# Mutations in an antibody Fv designed against a CsbD family protein

The target is a CsbD family protein from *Kribbella flavida*.

Target sequence: MGSWGDRRKERKLIEAIEEAGSQKQKWEGAQKAAREAHGLPGRMTAIKGAADGINRAGRAEKAATKKLEKFYRKQAEKDR

Starting Fv, numbered sequentially along each chain: VH: QVQLKESGPGLVQPSQTLSLTCTVSGFSLKVYGINWVRQATGRGLEWMGGVSSRGRTSYNSALKSRLTITRDTSKSQVFLKMHSLQSEDTATYYCARSEHHYFSRDNYMDAWGQGTTVTVSS VL: DIQMTQSPASLSASLGETVTIECRASEDISNYLAWYQQKPGKSPQLLIYNADNLATGVPSRFSGSGSGTQYSLKINSLQSEDVASYFCQHTYSLPLTFGGGTKLELK

Computed backbone of the complex, before any changes:
């Protein structure tokens, strides 16, 4: 592991991934609850809104993963 | 290019300990997790366990008492150790890369090794 | 543990036919389902992830569908290279579990 600054960068990238994953799980829970709320007004809107949340969080998670991958690739280049 | 390769003994005796190594290239074990999956001839796939990108291990409850998964990220290697082998442990053993996030449900296996066949003599 | 039940166990079809393979989960897996193709003598390969997304390089004649507990893999215009075993797998929770597989053969 590199310098103090490099460890801070790594930690922030991992935290971004974990935050996106946590948001995805929250939206998944909301979607499940909405699907089970049979007969209540707004059910289909809530299902769609949760699906949009899942997709946004999923894209954020993948983007943060790519940044972490790039970070480790650059670290490997420095160690050469 | 992402590659995974399993290595270890092809033939072991009953009650012995199996030791397998998964060597990876083209990606970092700090980003992606590794799962171990086995397949007996003509049977389905069985997830044995895995290690996340954060180093957290998890095991199939049926195997947990005799299975240990470890890794060395600096060597790009993941290790499987399984004690008390019996004939029903005869299978092809695969390591496979998956989404690394233990909070993520995108934990599908997008790259597989070629597999290594382990025969437990009767 | 979530059990995955796959049907049929084996299937014979002719070139150019459309085939469908079913996968049922013992509980709602919220589209966290993958399909794998295993050609004879080879490792499994990812075919579809998250129920309906094609993995890179997979021909568009493959498609996935379903929700909740019921999922399907469809192969349009069957080709000779599609002779393989097919497995579903959930990614909803640990442990990860696979369906029992479907062996696809040409008539």
């Amino acid at each position: 592991m590199g310098s103090w600054g490099d460890r801070r960068k790594e930690r922030k990238l991992i935290e971004a991934i974990e935050e996106a994953g946590s948001q995805k799980q929250k939206w998944e829970g909301a979607q499940k609850a909405a699907r089970e709320a049979h007969g209540l007004p707004g059910r289909m809107t809530a299902i769609k809104g949760a699906a949009d949340g899942i997709n946004r969080a999923g894209r954020a998670e993948k983007a943060a993963t790519k940044k972490l991958e790039k970070f480790y690739r650059k670290q490997a280049e420095k160690d050469r | 290019q992402v590659q995974l390769k399993e290595s270890g003994p092809g033939l072991v005796q009953p009650s012995q300990t199996l030791s397998l190594t998964c060597t990876v290239s083209g990606f970092s074990l700090k980003v992606y997790g590794i799962n171990w999956v086995r397949q007996a001839t003509g049977r389905g796939l069985e997830w044995m366990g895995g290690v996340s990108s954060r180093g957290r291990t998890s095991y199939n409850s049926a195997l947990k008492s005799r299975l240990t998964i470890t890794r060395d990220t600096s060597k790009s290697q993941v290790f499987l150790k399984m004690h008390s082998l019996q004939s029903e442990d005869t299978a092809t053993y695969y390591c496979a890369r998956s989404e690394h996030h233990y909070f993520s449900r995108d934990n599908y296996m997008d790259a597989w090794g070629q597999g290594t066949t382990v025969t437990v003599s009767s | 543990d979530i059990q995955m039940t796959q049907s049929p166990a084996s299937l014979s079809a002719s070139l150019g036919e459309t085939v469908t393979i079913e996968c049922r989960a013992s509980e709602d897996i919220s589209n966290y389902l993958a399909w794998y193709q295993q050609k004879p003598g080879k490792s499994p390969q990812l075919l579809i992830y998250n129920a309906d997304n094609l993995a890179t390089g997979v021909p568009s004649r493959f498609s996935g569908s379903g929700s909740g507990t019921q999922y399907s893999l469809k192969i349009n215009s069957l080709q000779s290279e599609d002779v393989a075993s097919y497995f579903c797998q959930h990614t909803y929770s640990l442990p990860l579990t696979f369906g029992g597989g479907t062996k696809l053969e040409l008539k």

All structures and outcomes here reflect how a structure prediction model sees the interface, and none is a laboratory measurement.

## The CDR-H3 and CDR-H1 contacts

Round 1. Predicted binding to the target, given heavy-chain D to N at position 106, drops. D106 forms a salt bridge with target K24 but also lies near the like-charged target E61. Asparagine removes both the attraction and the repulsion. The variant cannot be placed reliably, so its contacts do not explain the drop.

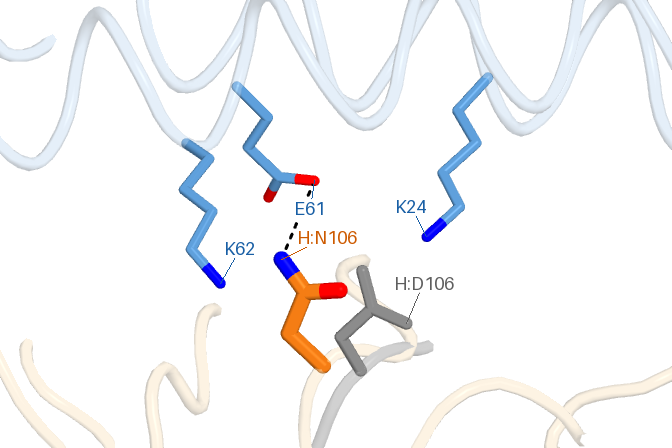
Heavy-chain D to N at position 106 near target K24, E61 and K62, with the old side chain gray, the new one orange and target residues blue. Each close-up shows one of several predicted models, with close polar atoms joined by dashes; the text counts only contacts that most of the models share.

Round 2. The binder bearing heavy-chain K to W at position 30, Y to R at position 32 and H to L at position 100 is predicted to stick less well than the parent sequence. In the parent, K30 rests against target Y72, Y32 lies against target E69 and hydrogen-bonds to it, and H100 has no consistent partner. Arginine could in principle pair with E69, but the variant's pose is too uncertain to show this.

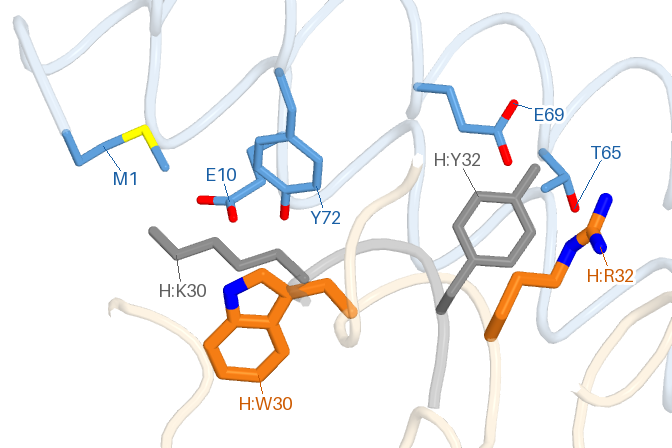
Heavy-chain K to W at position 30 and Y to R at position 32, with target M1, E10, T65, E69 and Y72.

Round 3. With heavy-chain V to G at position 31, S to N at position 104 and R to F at position 105 in place, the binder is predicted to underperform the parent sequence by a wide margin. V31 nestles against target L68, E69 and Y72, S104 grazes target K24, and R105 forms a salt bridge with target E28. No dependable pose emerges. Losing a nonpolar contact and a charge pair together may account for the result.

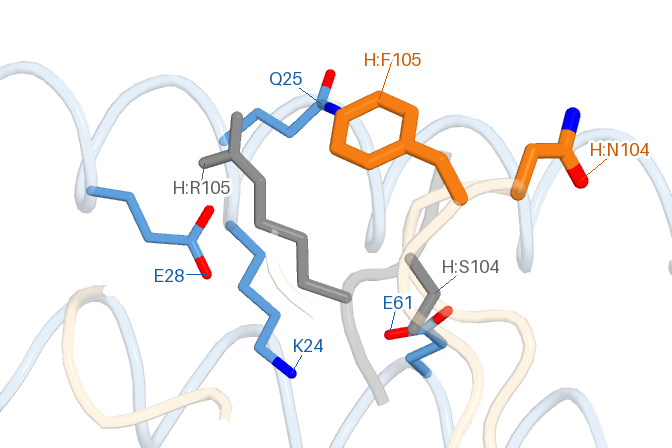
Heavy-chain R to F at position 105 and S to N at position 104, overlaid on the parent's pose, with target K24, Q25, E28 and E61.

Round 4. The variant with heavy-chain V to I at position 31, Y to N at position 32 and E to Q at position 99 shows much poorer predicted binding. Isoleucine adds bulk at position 31, asparagine lacks the ring that meets target E69, and glutamine cannot keep the salt bridge from E99 to target K62. The pose is unresolved, and no one mutation can be singled out.

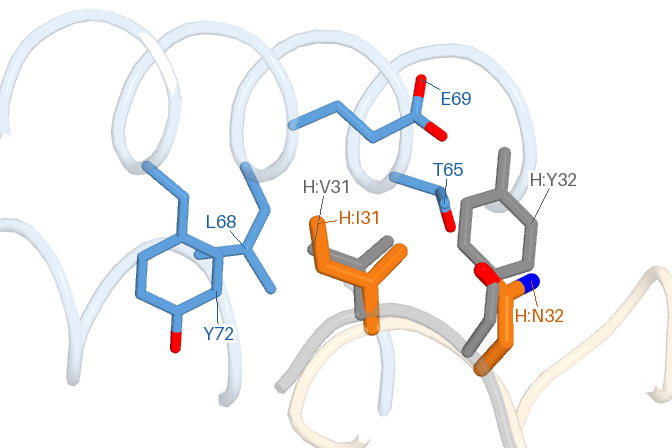
Heavy-chain V to I at position 31 and Y to N at position 32, with target T65, L68, E69 and Y72.

Round 5. Computed binding, given heavy-chain D to N at position 106 and Y to S at position 108, falls. Y108 makes only glancing contact with target K62, and the variant has no trustworthy placement. The mutation at 106 already fares worse alone, so this round says little about the serine.

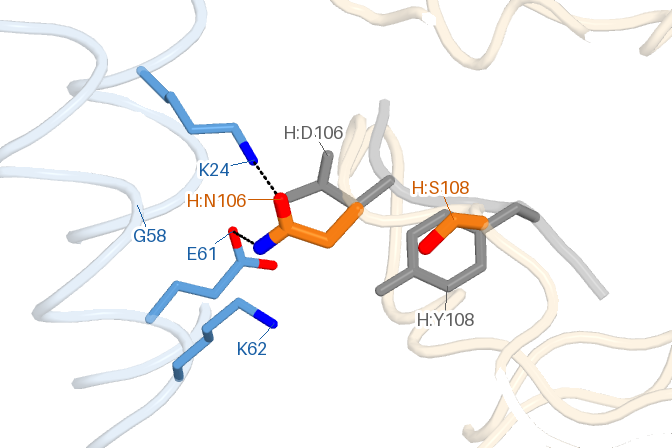
Heavy-chain D to N at position 106 and Y to S at position 108, with target K24, G58, E61 and K62.

Round 6. The binder bearing heavy-chain K to P at position 30 and Y to R at position 32 is expected to hold the target far less well than the parent sequence. The side chains meeting target Y72 and E69 are again both replaced, and proline also restricts the backbone. A disturbed CDR-H1 is plausible, though the model settles on no pose.

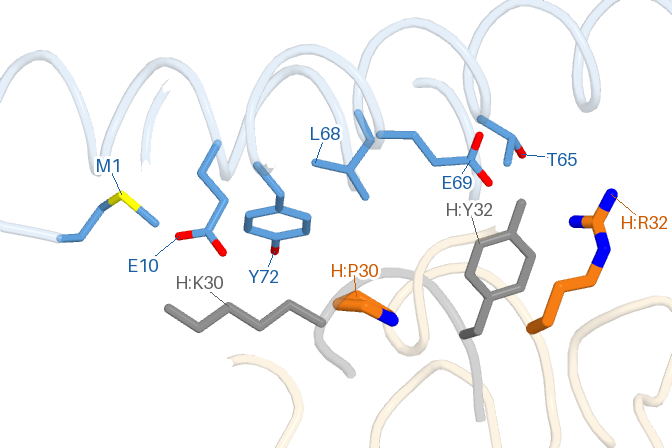
Heavy-chain K to P at position 30 and Y to R at position 32, with target M1, E10, T65, L68, E69 and Y72.

Round 7. With heavy-chain S to M at position 28, V to L at position 31 and S to G at position 104 in place, the modelled binder underperforms the parent sequence. The two serines only brush target Y72 and K24, respectively, so V31 is the main contact altered. Its site may suit the compact shape of valine, but the variant's uncertain placement leaves this open.

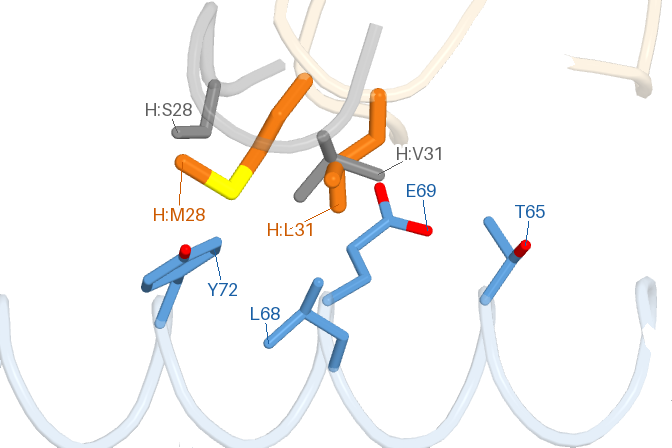
Heavy-chain V to L at position 31 and S to M at position 28, with target T65, L68, E69 and Y72.

Round 8. The variant with heavy-chain Y to D at position 32, F to T at position 103 and Y to L at position 108 shows far weaker predicted binding and has no reliable pose. F103 and Y108 only skim target Q25 and K62, respectively. Losing the Y32 ring and hydrogen bond may matter more, with aspartate also bringing a like charge toward target E69. The starting design remains the parent sequence.

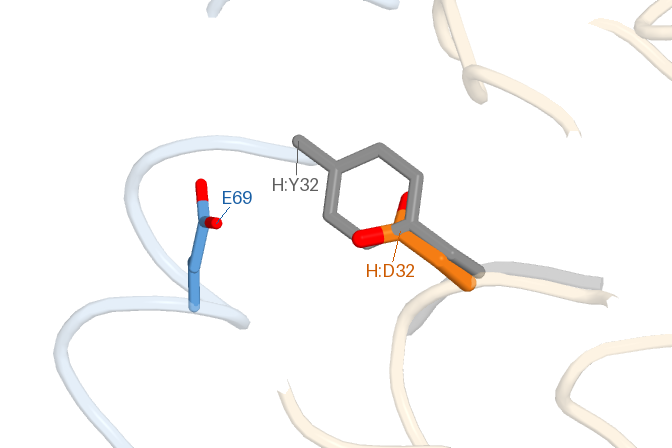
Heavy-chain Y to D at position 32, overlaid on the parent's pose, with target E69.

## CDR-H2, CDR-L1 and the neighbouring loops

Round 9. Predicted binding, given heavy-chain S to L at position 53 and light-chain S to I at position 30, rises. Heavy-chain S53 has no regular contact, whereas leucine just reaches target I17 and L68. Light-chain S30 grazes only target R35, while isoleucine also brushes E28, Q31 and K32. The added nonpolar surface may outweigh a hydrogen bond lost between heavy-chain H101 and target T65. The two effects cannot be separated, and both mutations enter the parent sequence.

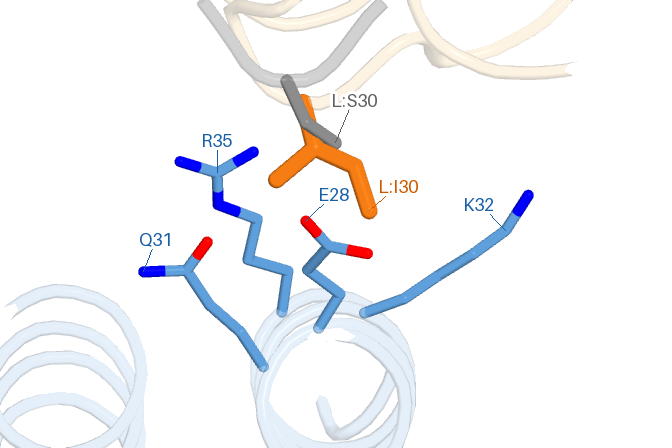
Light-chain S to I at position 30, with target E28, Q31, K32 and R35.

Round 10. The binder bearing heavy-chain D to A at position 106 is predicted to stick about as well as the parent sequence. Alanine only grazes target K24, giving up the salt bridge but also the like-charge approach to target E61. Meanwhile, light-chain D28 gains contact with target K32, and light-chain Y92 hydrogen-bonds to it. These changes may cancel. The salt bridge thus appears dispensable here, though the contacts do not explain why asparagine fares worse in the starting design. D106 is retained.

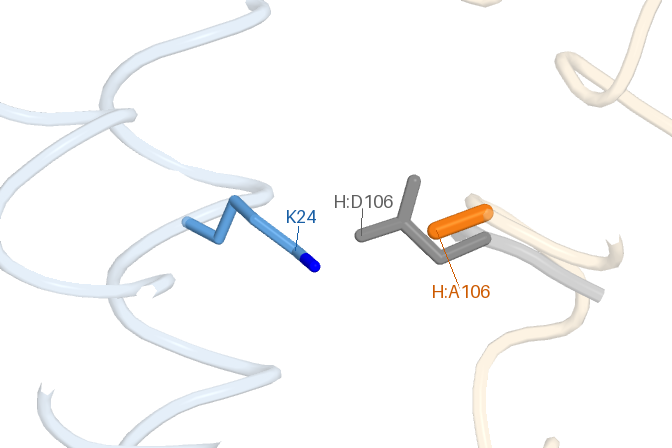
Heavy-chain D to A at position 106, with target K24.

Round 11. With heavy-chain S to T at position 28, heavy-chain L to D at position 53 and light-chain Y to D at position 32 in place, the binder is predicted to underperform the parent sequence. T28 settles against target Y72, and heavy-chain H101 regains its hydrogen bond to target T65. However, D53 loses the light nonpolar contacts of leucine. Light-chain D32 replaces a ring and hydrogen bond at target E28 with a like charge, which probably contributes to the decline.

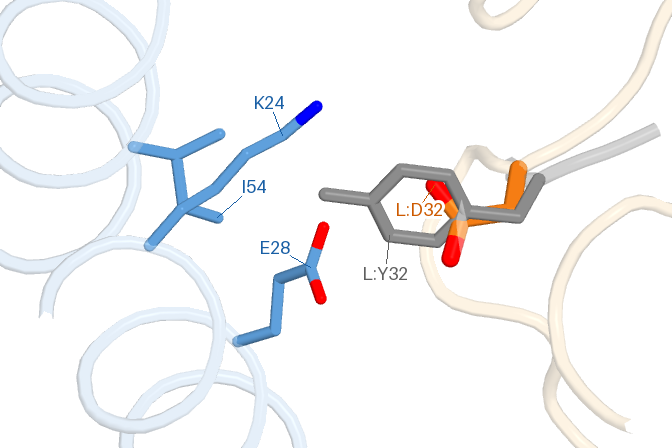
Light-chain Y to D at position 32, with target K24, E28 and I54.

Round 12. The variant with heavy-chain K to D at position 30 and light-chain I to A at position 30 shows much poorer computed binding. Aspartate shortens the side chain lying against target Y72 and reverses its charge, while alanine trims the one near target Q31, K32 and R35. Lost contact at either site could be responsible, but the pose is too doubtful to tell.

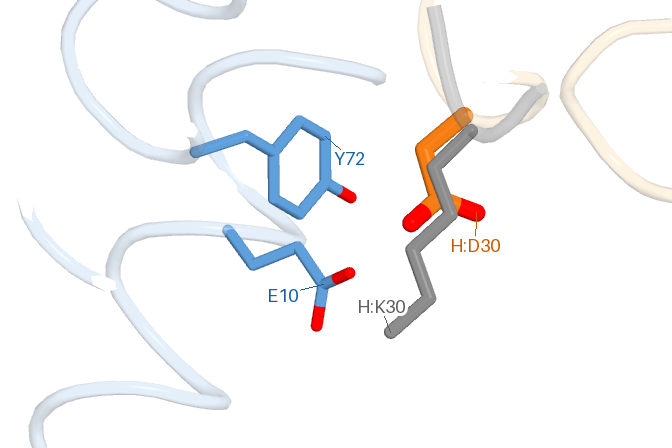
Heavy-chain K to D at position 30, overlaid on the parent's pose, with target E10 and Y72.

## The heavy-chain loops and the light-chain surface around CDR-L3

Round 13. Modelled binding, given heavy-chain S to F at position 28, rises. Serine only grazes target Y72, whereas phenylalanine lies against both Y72 and R73. An aromatic ring suits a neighbouring tyrosine and the long side chain of arginine, which likely explains the gain. Light-chain Y92 also acquires a hydrogen bond to target K32. F28 joins the parent sequence.

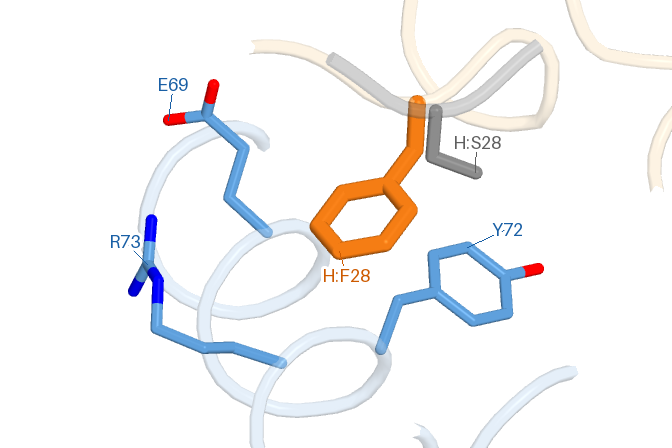
Heavy-chain S to F at position 28, with target E69, Y72 and R73.

Round 14. The binder bearing heavy-chain S to A at position 104 and light-chain Y to N at position 49 is expected to stick about as well as the parent sequence. Alanine loses the faint contacts of S104 with target K24 and E61, and framework position 49 has no steady partner before or after. Both sites appear peripheral, and neither mutation is kept.

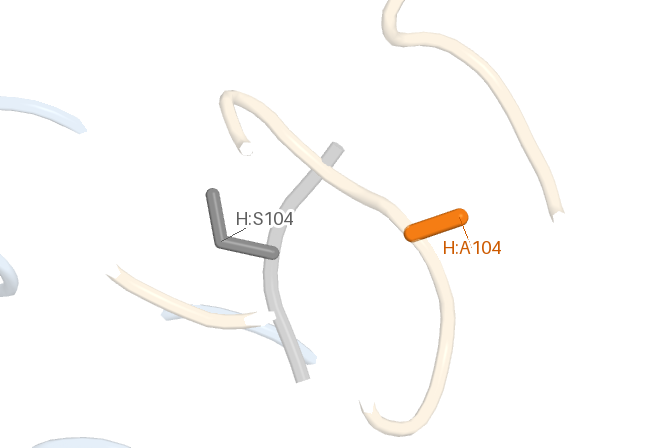
Heavy-chain S to A at position 104, with the parent overlaid on the new pose and no target residue near enough to draw.

Round 15. With heavy-chain F to I at position 28 and R to H at position 105 in place, the modelled binder underperforms the parent sequence. I28 still meets target Y72 and R73. H105 touches target G21, K24, Q25 and E28 but loses the salt bridge to E28. Neither this broader contact nor a new backbone hydrogen bond from light-chain D28 to target K32 appears to make up for the lost charge pair or the lost ring at position 28.

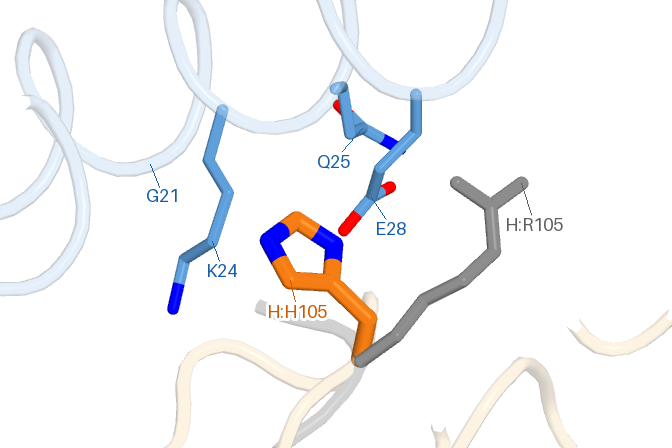
Heavy-chain R to H at position 105, with target G21, K24, Q25 and E28.

Round 16. The variant with heavy-chain V to I at position 31 and R to Q at position 105 shows poorer predicted binding. I31 keeps the same target partners as valine, but neighbouring heavy-chain Y32 loses its contact and hydrogen bond with target E69. Q105 touches target E28 without a salt bridge. At target K32, light-chain D28 gains a backbone hydrogen bond while light-chain Y92 loses its hydrogen bond. The weakened contacts at the two glutamates are a plausible cause.

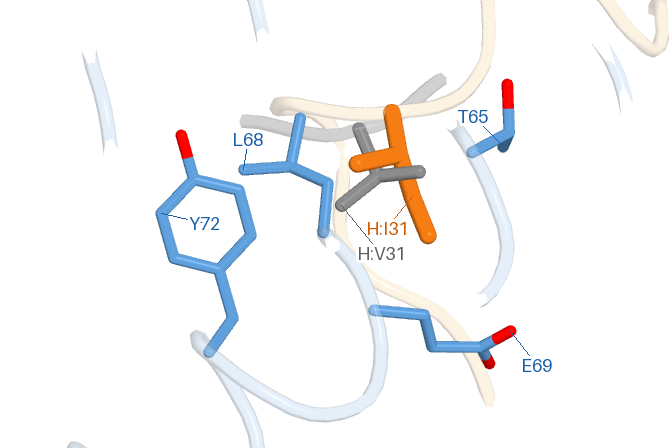
Heavy-chain V to I at position 31, with target T65, L68, E69 and Y72.

Round 17. Predicted binding, given heavy-chain G to D at position 55, heavy-chain F to N at position 103 and light-chain Y to W at position 92, rises. F103 rests against target E18 in the parent, whereas N103 meets target Q25 and forms a backbone hydrogen bond with it. W92 trades a hydrogen bond to target K32 for broader contact with E28 and K32. Position 55 has no steady contact in either form.

Elsewhere, heavy-chain R56 gains a salt bridge with target E18, heavy-chain H101 comes against target E61, and light-chain D28 gains a backbone hydrogen bond to target K32. The benefit cannot be assigned to one mutation, and all three are kept.

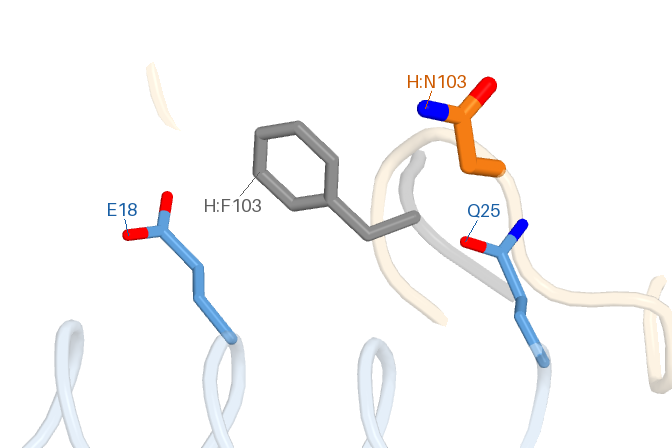
Heavy-chain F to N at position 103, with target E18 and Q25.

## The complete interface

The round 17 variant is the best design overall, with a confidently modelled interface and far better predicted binding than the start. It carries heavy-chain F28, L53, D55 and N103 and light-chain I30 and W92.

Final sequence: VH: QVQLKESGPGLVQPSQTLSLTCTVSGFFLKVYGINWVRQATGRGLEWMGGVSLRDRTSYNSALKSRLTITRDTSKSQVFLKMHSLQSEDTATYYCARSEHHYNSRDNYMDAWGQGTTVTVSS VL: DIQMTQSPASLSASLGETVTIECRASEDIINYLAWYQQKPGKSPQLLIYNADNLATGVPSRFSGSGSGTQYSLKINSLQSEDVASYFCQHTWSLPLTFGGGTKLELK

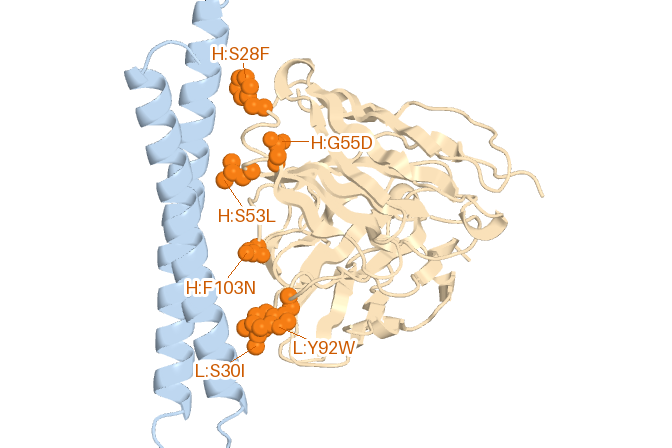
The whole final complex, with the target pale blue, the binder pale orange and side chains that differ from the start as orange spheres.

The predictions favor nonpolar and aromatic side chains laid against the target's helices, together with complementary charges. Around target L68, E69, Y72, R73 and A76, they favor a heavy-chain aromatic ring at position 28, the long lysine at 30, a compact valine at 31 and a hydrogen-bonding tyrosine at 32. Heavy-chain L53 supplies a nonpolar contact with target I14. Across target E28, Q31, K32 and R35, they favor nonpolar light-chain I30 and aromatic Y32 and W92.

Among the charged contacts, heavy-chain R54 and R56 pair with target E18, R105 with target E28 and E99 with target K62, while light-chain E27 and D28 pair with target K32 and R35, respectively. Heavy-chain H101 and N103 add hydrogen bonds to target E61 and Q25. Heavy-chain positions 104 and 106 tolerate alanine in the backgrounds tested.

The predictions disfavor replacing heavy-chain K30, V31 or Y32, removing the arginine at heavy-chain position 105, and placing aspartate opposite target E28 or E69. These cautions all come from combined mutations, so they are less certain than the isolated gain from heavy-chain F28 or the isolated loss from heavy-chain N106.